The target here is a YdhG-like domain-containing protein from Actinomycetota, and the binder is a 63-residue helical minibinder.

Target sequence: MARDEVDAYLAAVPEPQRGTLMIVRARILDVLHDPEDSLTGRQPEECITYGIPTVKVEGRSIAGYAAYTRHCSYFPMSGAVLGKLEAELVGYITSRGTLRFAVDAPLSAELVRQLVRARQQDVLARGR

Starting binder: EEEEIDFKKIKENFRKYMKENPELFKKHGKLKELVELFMNASDEEAEDLFSELLEYIDEIEDE

Backbone model:
Amino acid sequence: MARDEVDAYLAAVPEPQRGTLMIVRARILDVLHDPEDSLTGRQPEECITYGIPTVKVEGRSIAGYAAYTRHCSYFPMSGAVLGKLEAELVGYITSRGTLRFAVDAPLSAELVRQLVRARQQDVLARGR
Amino acid sequence: EEEEIDFKKIKENFRKYMKENPELFKKHGKLKELVELFMNASDEEAEDLFSELLEYIDEIEDE
Repeated sequence: MARDEVDAYLAAVPEPQRGTLMIVRARILDVLHDPEDSLTGRQPEECITYGIPTVKVEGRSIAGYAAYTRHCSYFPMSGAVLGKLEAELVGYITSRGTLRFAVDAPLSAELVRQLVRARQQDVLARGR
Repeated sequence: EEEEIDFKKIKENFRKYMKENPELFKKHGKLKELVELFMNASDEEAEDLFSELLEYIDEIEDE
């Protein structure tokens, strides 16, 4: 059901955003499926949260992504994540809580790995 | 026009969320403030406010 809703979202997205987001989606899931990069070892779940695709682990949002008319966005779910990665984000348009990328230029696998790992660390730290 | 549609749908989803969850907004006045800022935001500012809402809602729903 929830994965089907993400598939439906992506099917309605025009190219080039659709292909770009399919790559980013796969890269997020690859990090969370890799035992070296998954900090909880729990399976990720995909859903739509407030209109956008979101990947969750044990009910906590790890990442969200969206296609817009003139850009794509990655939502790290915590402003602290972007602050930890300032050097890696040089050349991207960022704000306190959003990372924008071109409709035809998916985020690299290494950057996605760093974003997803940093958010997992943030979730674990806040869980105290 | 297409950018306006992007944020119109997101804003409508939050209007519905507010109507369905009034106790949450009484308990969390900061949530109400963020939603009001988002509803009044320009399209250029709306995405950052949406991101702040996503972060905050995730934190309070996990309580």

The target site is a mix of greasy and charged. In the middle sit Y50, I52, F75 and M77, a largely hydrophobic patch. Around it are the arginines R60, R96, R100, R119 and R126, and off to one side is a loop with Y68 and T69. The binder covers this with its N-terminal loop, helix 1 and helix 4. In the starting model, helix 4 does much of the work: the binder's F50 and L54 pack on the greasy patch, while its E47, E52, D58, E59 and D62 form salt bridges with target arginines. F14 and Y17 on helix 1 pack on the target's Y50, and D6 in the loop hydrogen-bonds T69.

Each effect on binding below is a computed verdict, taken from how a structure prediction model judged the interface; the structures are predicted too, and nothing here has been measured. Each variant is compared with the baseline, meaning the best design so far.

Logged E47Q+D48H, both on helix 4. Predicted affinity for the target: much worse, so the baseline stays. In the baseline, E47 bridges the target's R100, hydrogen-bonds S73 and packs on F75 and T98, while D48 hydrogen-bonds S95. With both changed, the model no longer settles on a believable placement, so there are no new contacts to read. Both substitutions remove an acid from a site rich in arginine, which may be the problem, but the pair can't be split.

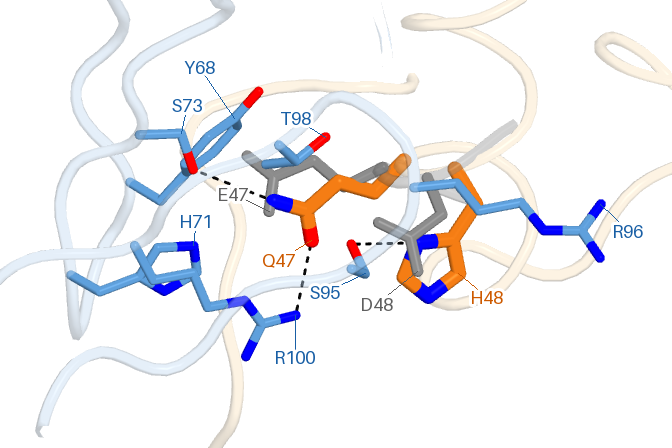
Close-up of E47Q+D48H, old side chains in gray and new ones in orange, with the target's Y68, H71, S73, S95, R96, T98 and R100 in blue. In every panel, a dashed line is a polar contact in that particular model; some don't hold up in repeat predictions, and the text doesn't count them.

The thing to know about K9R, on helix 1, is that it's predicted to leave the interaction with the target about where it was. The baseline doesn't change. Neither the lysine nor the arginine has a steady contact with the target, and both are positively charged, so a near-tie is unsurprising. The binder's E2 does lose its packing on T69, with no visible cost.

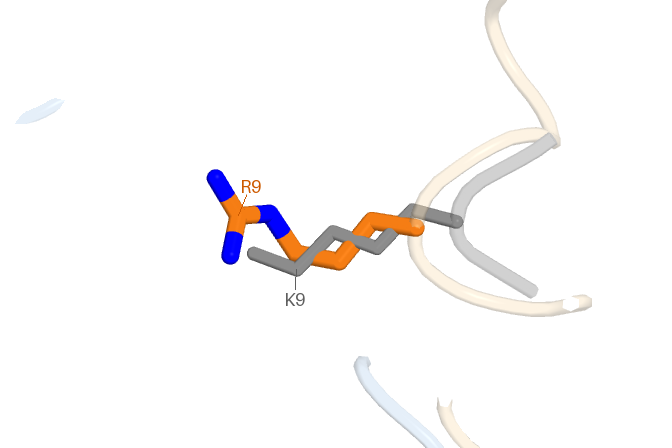
Close-up of K9R, with no target residue close enough to be drawn.

By the model's reckoning, the E2K+E59S variant is about as good a binder as the baseline, which is kept. K2, in the N-terminal loop, still packs on the target's T69, as E2 did. On helix 4, E59 gives up its salt bridge with R126, and S59 instead hydrogen-bonds R128 through its own backbone. D6 also loses one hydrogen bond, to the backbone of T69. My inference is that neither acid matters much here, though two opposite effects could also cancel.

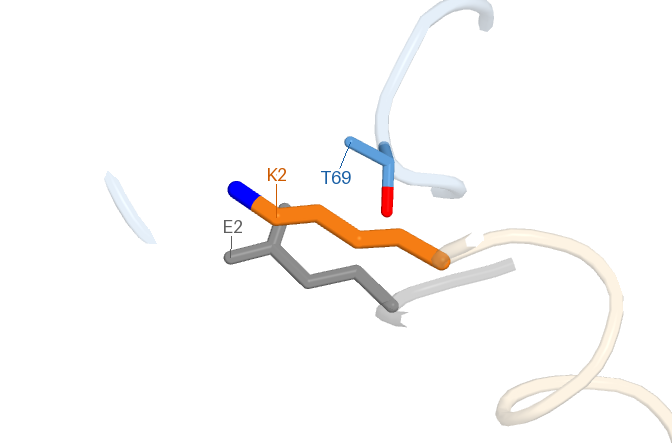
Close-up of E2K, with the target's T69.

So, I10E+E55I versus the baseline: this variant is predicted to bind far tighter, and it becomes the new baseline. On helix 1, I10 makes only slight contact with the target's Y68, whereas E10 hydrogen-bonds Y68 and packs on I52. On helix 4, E55 packs on M77 and S78 and hydrogen-bonds the backbone of G79; I55 drops that bond and packs on S78, G79 and R96. Some contacts go, including E59's bridge to R126, and D58 now sits near a like charge, D122. A plausible reading is that a polar group suits the tyrosine hydroxyl and a greasy one suits the 78–79 stretch, but the two substitutions arrive together, so neither can claim the gain.

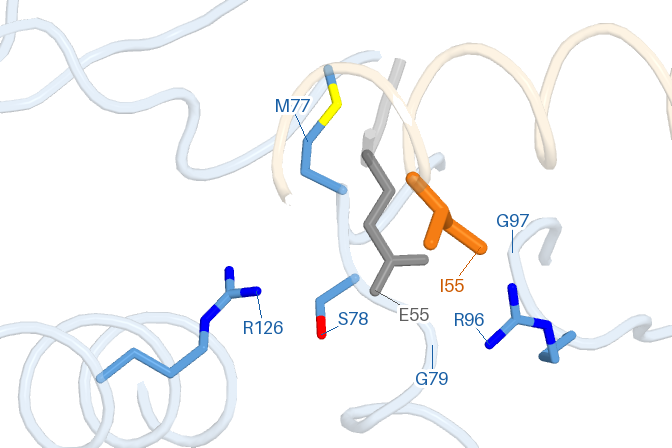
Close-up of E55I, with the target's M77, S78, G79, R96, G97 and R126.

Swapping in L54F, on helix 4, is predicted to leave a weaker binder of the target, so the baseline holds. L54 packs on the target's Y50, F75 and M77. F54 keeps all three and adds I52, while the neighboring F50 loses its packing on Y50. The contact list alone doesn't explain the drop; perhaps the larger ring crowds a spot that leucine fills well.

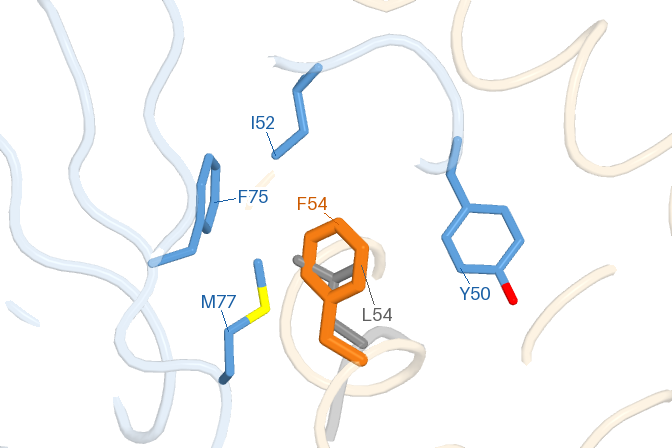
Close-up of L54F, with the target's Y50, I52, F75 and M77.

Logged E2K+E47H+F50Y. Predicted affinity for the target: much worse, and the baseline stands. K2 has no steady contact, and neither did E2. H47 still hydrogen-bonds the target's S73 and R100, but the salt bridge with R100 is gone. Y50 on the binder hydrogen-bonds the backbone of the target's T49 and Y50 and keeps its packing on I52 and F75, but not on Y50. D6 also loses its packing and a hydrogen bond at T69. Losing the acid at 47 is a likely contributor, though three substitutions at once prove nothing about any one of them.

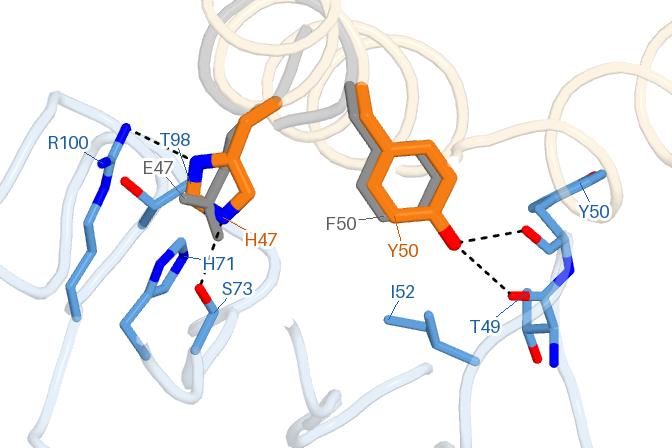
Close-up of E47H+F50Y, with the target's T49, Y50, I52, H71, S73, T98 and R100.

The thing to know about F14W, on helix 1, is that it's predicted to leave the interaction with the target roughly unchanged. The baseline stays. Phenylalanine and tryptophan both pack on the target's Y50, and F50 loses its own packing there. The likely reason for the tie is that one aromatic replaces another against an aromatic partner.

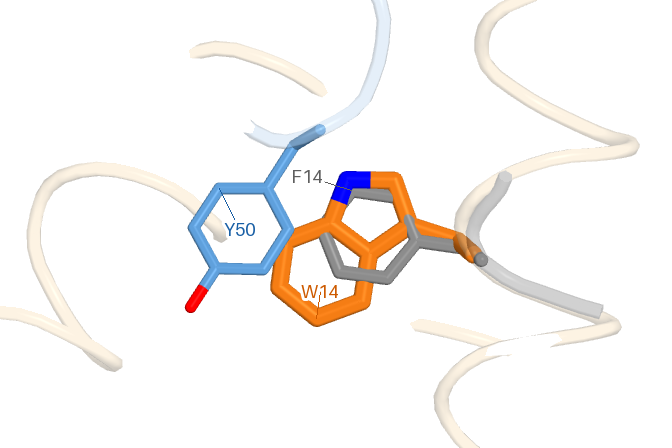
Close-up of F14W, with the target's Y50.

By the model's reckoning, the E47I variant is a far weaker binder than the baseline, which carries on. This one is a single substitution, so position 47 can be read directly. E47 bridges the target's R100, hydrogen-bonds H71 and S73, and packs on F75 and T98. I47 packs on Y68 and F75 and does none of the polar work. D6 also loses its contacts with Y68 and T69. Isoleucine can't answer an arginine's charge, which probably accounts for much of the loss.

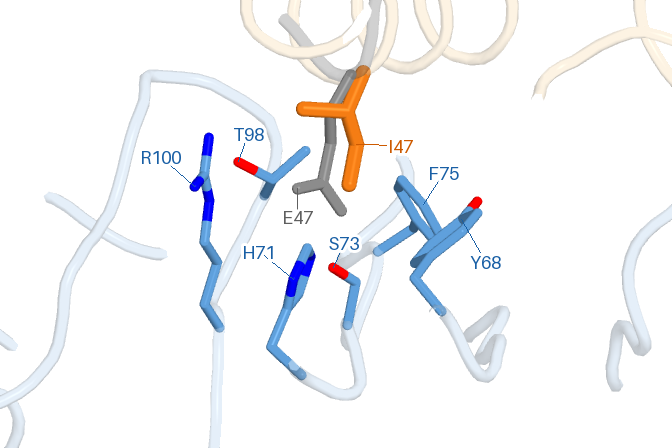
Close-up of E47I, with the target's Y68, H71, S73, F75, T98 and R100.

So, E2S+F7S versus the baseline: the variant is predicted to bind weaker, and the baseline stays. Both positions are in the N-terminal loop. E2 has no steady contact, and S2 only grazes the target's R70. F7 packs on Y68, while S7 has no steady contact at all. D6 also lets go of T69's side chain, and E10 stops packing on I52. Serine is too small and polar to replace a phenylalanine against a tyrosine, so F7S is the likelier culprit, but it isn't tested alone.

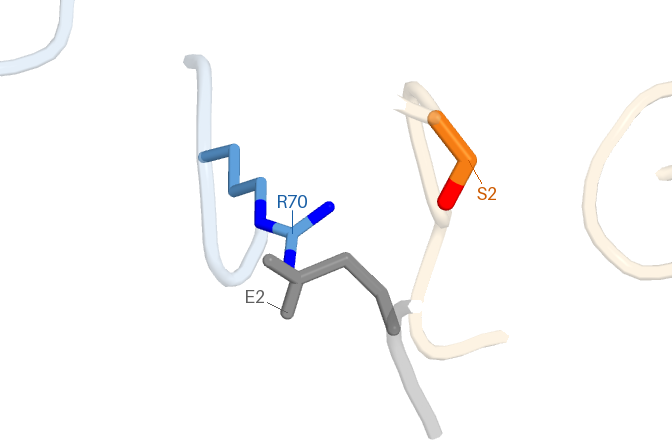
Close-up of E2S, the old binder laid onto the new pose, with the target's R70.

Swapping in E10D+L54S is predicted to leave a much weaker binder of the target, so neither is kept. E10 hydrogen-bonds the target's Y68 and packs on I52; D10, one carbon shorter, only brushes Y50 and G51. L54 packs on Y50, F75 and M77, and S54 has just a faint touch on Y50. I55 loses its packing on G79 and R96 as well. Both new side chains are smaller and seem to fall short of their old partners, but the blame can't be divided.

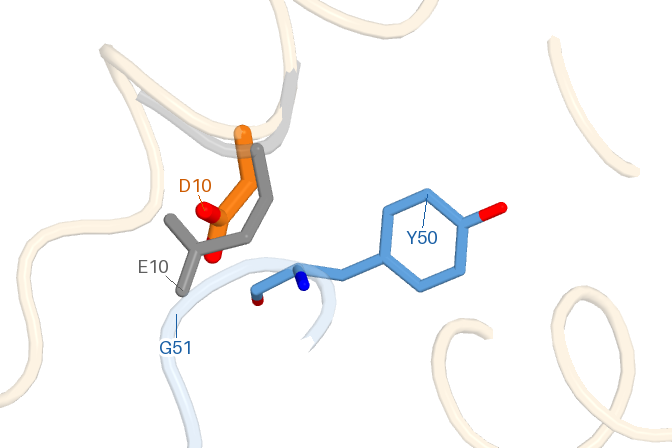
Close-up of E10D, the old binder laid onto the new pose, with the target's Y50 and G51.

Logged N13A, on helix 1. Predicted affinity for the target: improved, and this is the new baseline. N13 packs on the target's Y50, and so does A13, so the contacts don't explain the gain. One possibility is that alanine avoids burying a polar amide beside a tyrosine ring. It's a single substitution, so the credit is its own.

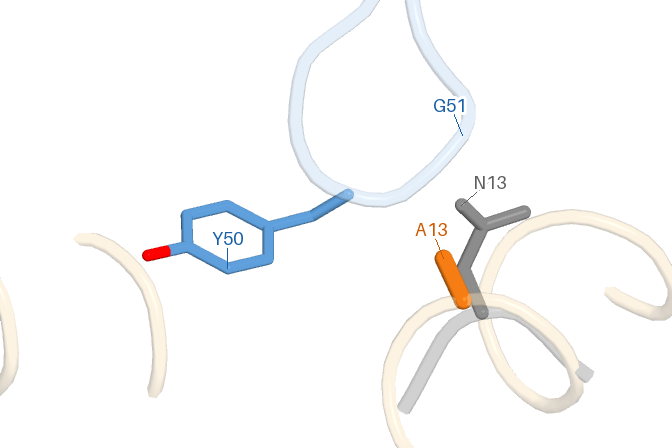
Close-up of N13A, with the target's Y50 and G51.

The thing to know about E3F+F7S+L54F is that it's predicted to weaken the interaction with the target badly. The baseline is unchanged. F3, in the loop, picks up packing on the target's P14, where E3 had no steady contact. S7 loses F7's packing on Y68, and F54 packs on Y50, I52 and M77 but no longer on F75. D6 drops its contacts with Y68 and T69, even as I5 gains packing on A67 and Y68. The loop seems to have shifted, and the new greasy contacts don't make up for it. Which substitution does the damage can't be said.

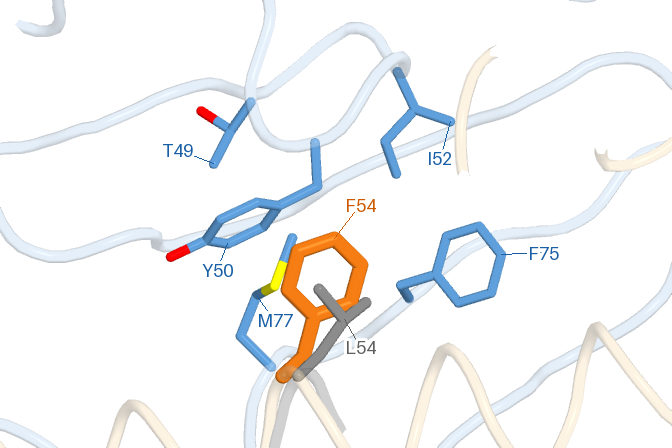
Close-up of L54F in this variant, with the target's T49, Y50, I52, F75 and M77.

By the model's reckoning, the Y17F+E52D variant is about as good a binder as the baseline, which remains in place. On helix 1, F17 packs on the target's Y50 just as Y17 does. On helix 4, D52 keeps E52's salt bridge with R96. The aromatic ring and the negative charge both survive, which fits the tie. D48 loses its hydrogen bond to S95 without obvious harm.

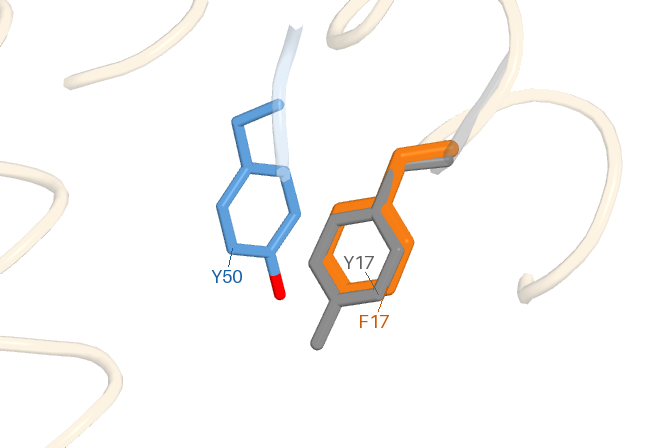
Close-up of Y17F, with the target's Y50.

So, E52D+L54W+I57L versus the baseline: the variant is predicted to bind far weaker, and the baseline stays. All three are on helix 4. D52 has no steady contact here, so the bridge to the target's R96 is gone. W54 packs on T49, Y50, I52, T54 and M77 but loses F75. L57 still packs on Y50, as I57 did. I55 also loses G79 and R96. Tryptophan is much larger than leucine and may push its surroundings out of place, though that's a guess from a triple change.

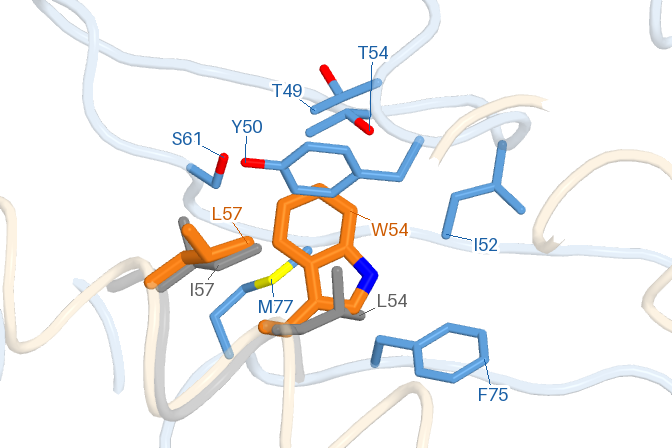
Close-up of L54W+I57L, with the target's T49, Y50, I52, T54, S61, F75 and M77.

Swapping in L54F again, now alone on the baseline carrying A13, is predicted to leave a weaker binder of the target. The baseline keeps L54. F54 once more holds the target's Y50, F75 and M77 and adds I52, while S51 loses its packing on F75. As before, extra contact at 54 brings no gain, in keeping with a ring that is too bulky for the spot.

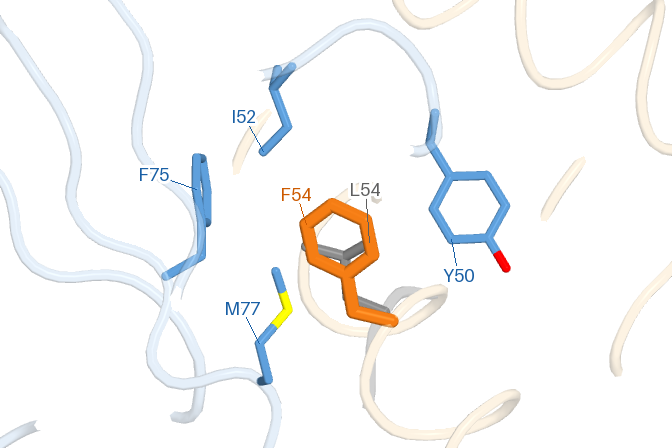
Close-up of L54F on the newer baseline, with the target's Y50, I52, F75 and M77.

Logged E1S+E3F+I5G, all in the N-terminal loop. Predicted affinity for the target: improved, so all three carry forward into the new baseline. None of the old residues has a steady contact. F3 now packs on the target's P14, A67, Y68 and T69, while S1 and G5 still touch nothing steadily. K9 also gains packing on Y9. The new greasy contact from F3 is the obvious candidate, but S1 and G5 could be helping the loop in ways the contacts don't show.

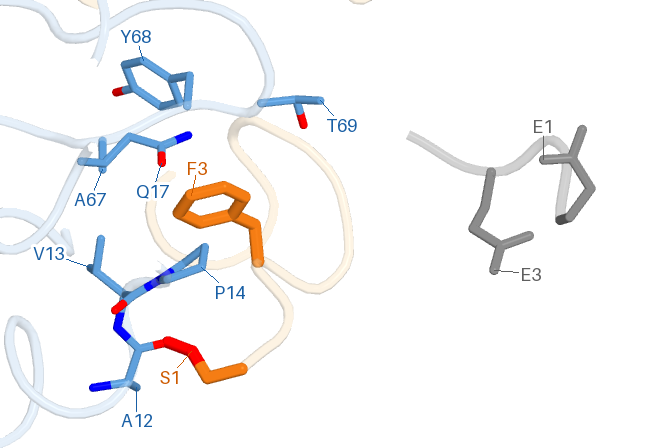
Close-up of E1S+E3F, the old binder laid onto the new pose, with the target's A12, V13, P14, Q17, A67, Y68 and T69.

The thing to know about K9R+F50L+E52D is that it's predicted to weaken the interaction with the target. The baseline stands. R9 packs on the target's Y9 as K9 does, and D52 keeps the bridge to R96. L50 holds on to F75 but loses Y50 and I52, and E47 loses its packing on F75 and R100. The missing aromatic ring at 50 looks like the main suspect, though it isn't isolated.

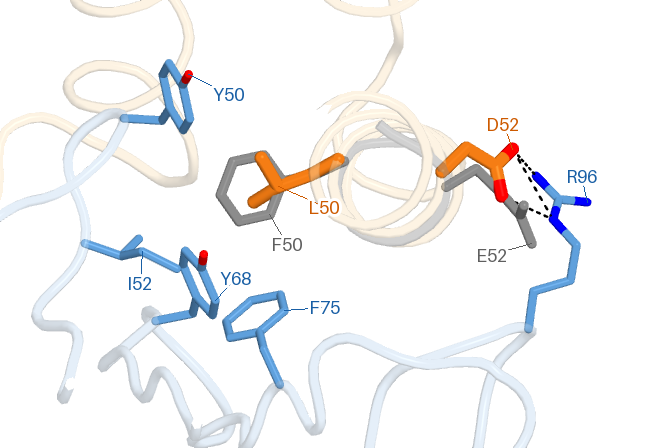
Close-up of F50L+E52D, with the target's Y50, I52, Y68, F75 and R96.

By the model's reckoning, the S51Y variant is a far weaker binder than the baseline, which is kept. S51, on helix 4, packs on the target's F75 and G97 and hydrogen-bonds T98. Y51 touches more: it packs on F75, P76, M77, G97 and T98 and hydrogen-bonds the backbone of M77 and S78. Meanwhile E52 loses its salt bridge with R96, and E47 loses its packing on F75 and T98. The likely reading is that tyrosine is too big here and disturbs its acidic neighbors.

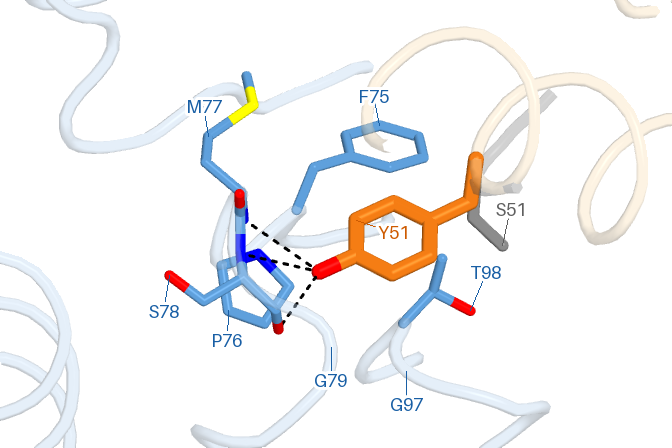
Close-up of S51Y, with the target's F75, P76, M77, S78, G79, G97 and T98.

That leaves the baseline from E1S+E3F+I5G as the best design overall. It carries E1S, E3F, I5G, I10E, N13A and E55I, and is predicted to bind far better than the starting binder.

Final binder: SEFEGDFKKEKEAFRKYMKENPELFKKHGKLKELVELFMNASDEEAEDLFSELLIYIDEIEDE

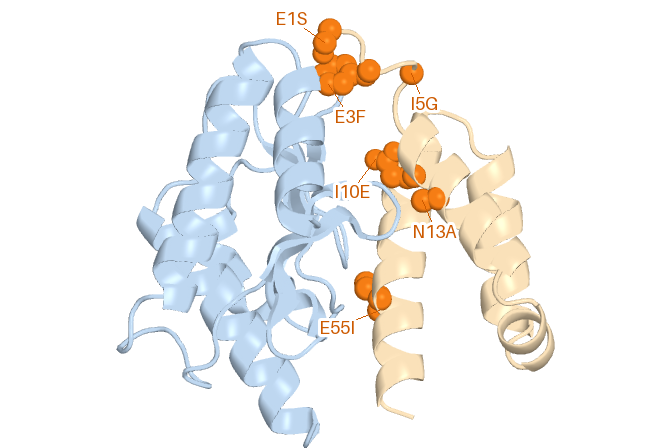
The whole final complex, target in pale blue and binder in pale orange, with the side chains that differ from the start as orange spheres.

So what do the predictions favor against this target? First, an acid at 47, facing R100 and S73. Isoleucine alone is costly there, and glutamine and histidine both appear in variants that fare badly. At 52, an acid of either length can reach R96: aspartate is tolerated alongside Y17F, though it loses the bridge in the L54W variant. D58 and D62 also bridge arginines in the final model, but neither is ever changed, so their value is untested. Not every acid counts, since E2K+E59S costs almost nothing.

Second, side chains that fit the greasy patch. Position 54 favors leucine: phenylalanine is worse both times it's tried alone, and serine and tryptophan both sit in much weaker combinations. Keep phenylalanine at 50, with the caveat that tyrosine and leucine are only seen in company. On helix 1, aromatics at 14 and 17 suit the target's Y50, with some freedom over which one, and a small alanine at 13 is better than asparagine.

Third, a loop that holds Y68 and T69. The predictions favor phenylalanine at 3 in the final loop and at 7, plus glutamate at 10, but all of that evidence comes from combined changes. The same goes for isoleucine at 55.

What to avoid is removing the acid at 47, putting a bulky tyrosine at 51, or assuming that more contact means better binding. L54F and S51Y both add contacts, and both are predicted to bind worse.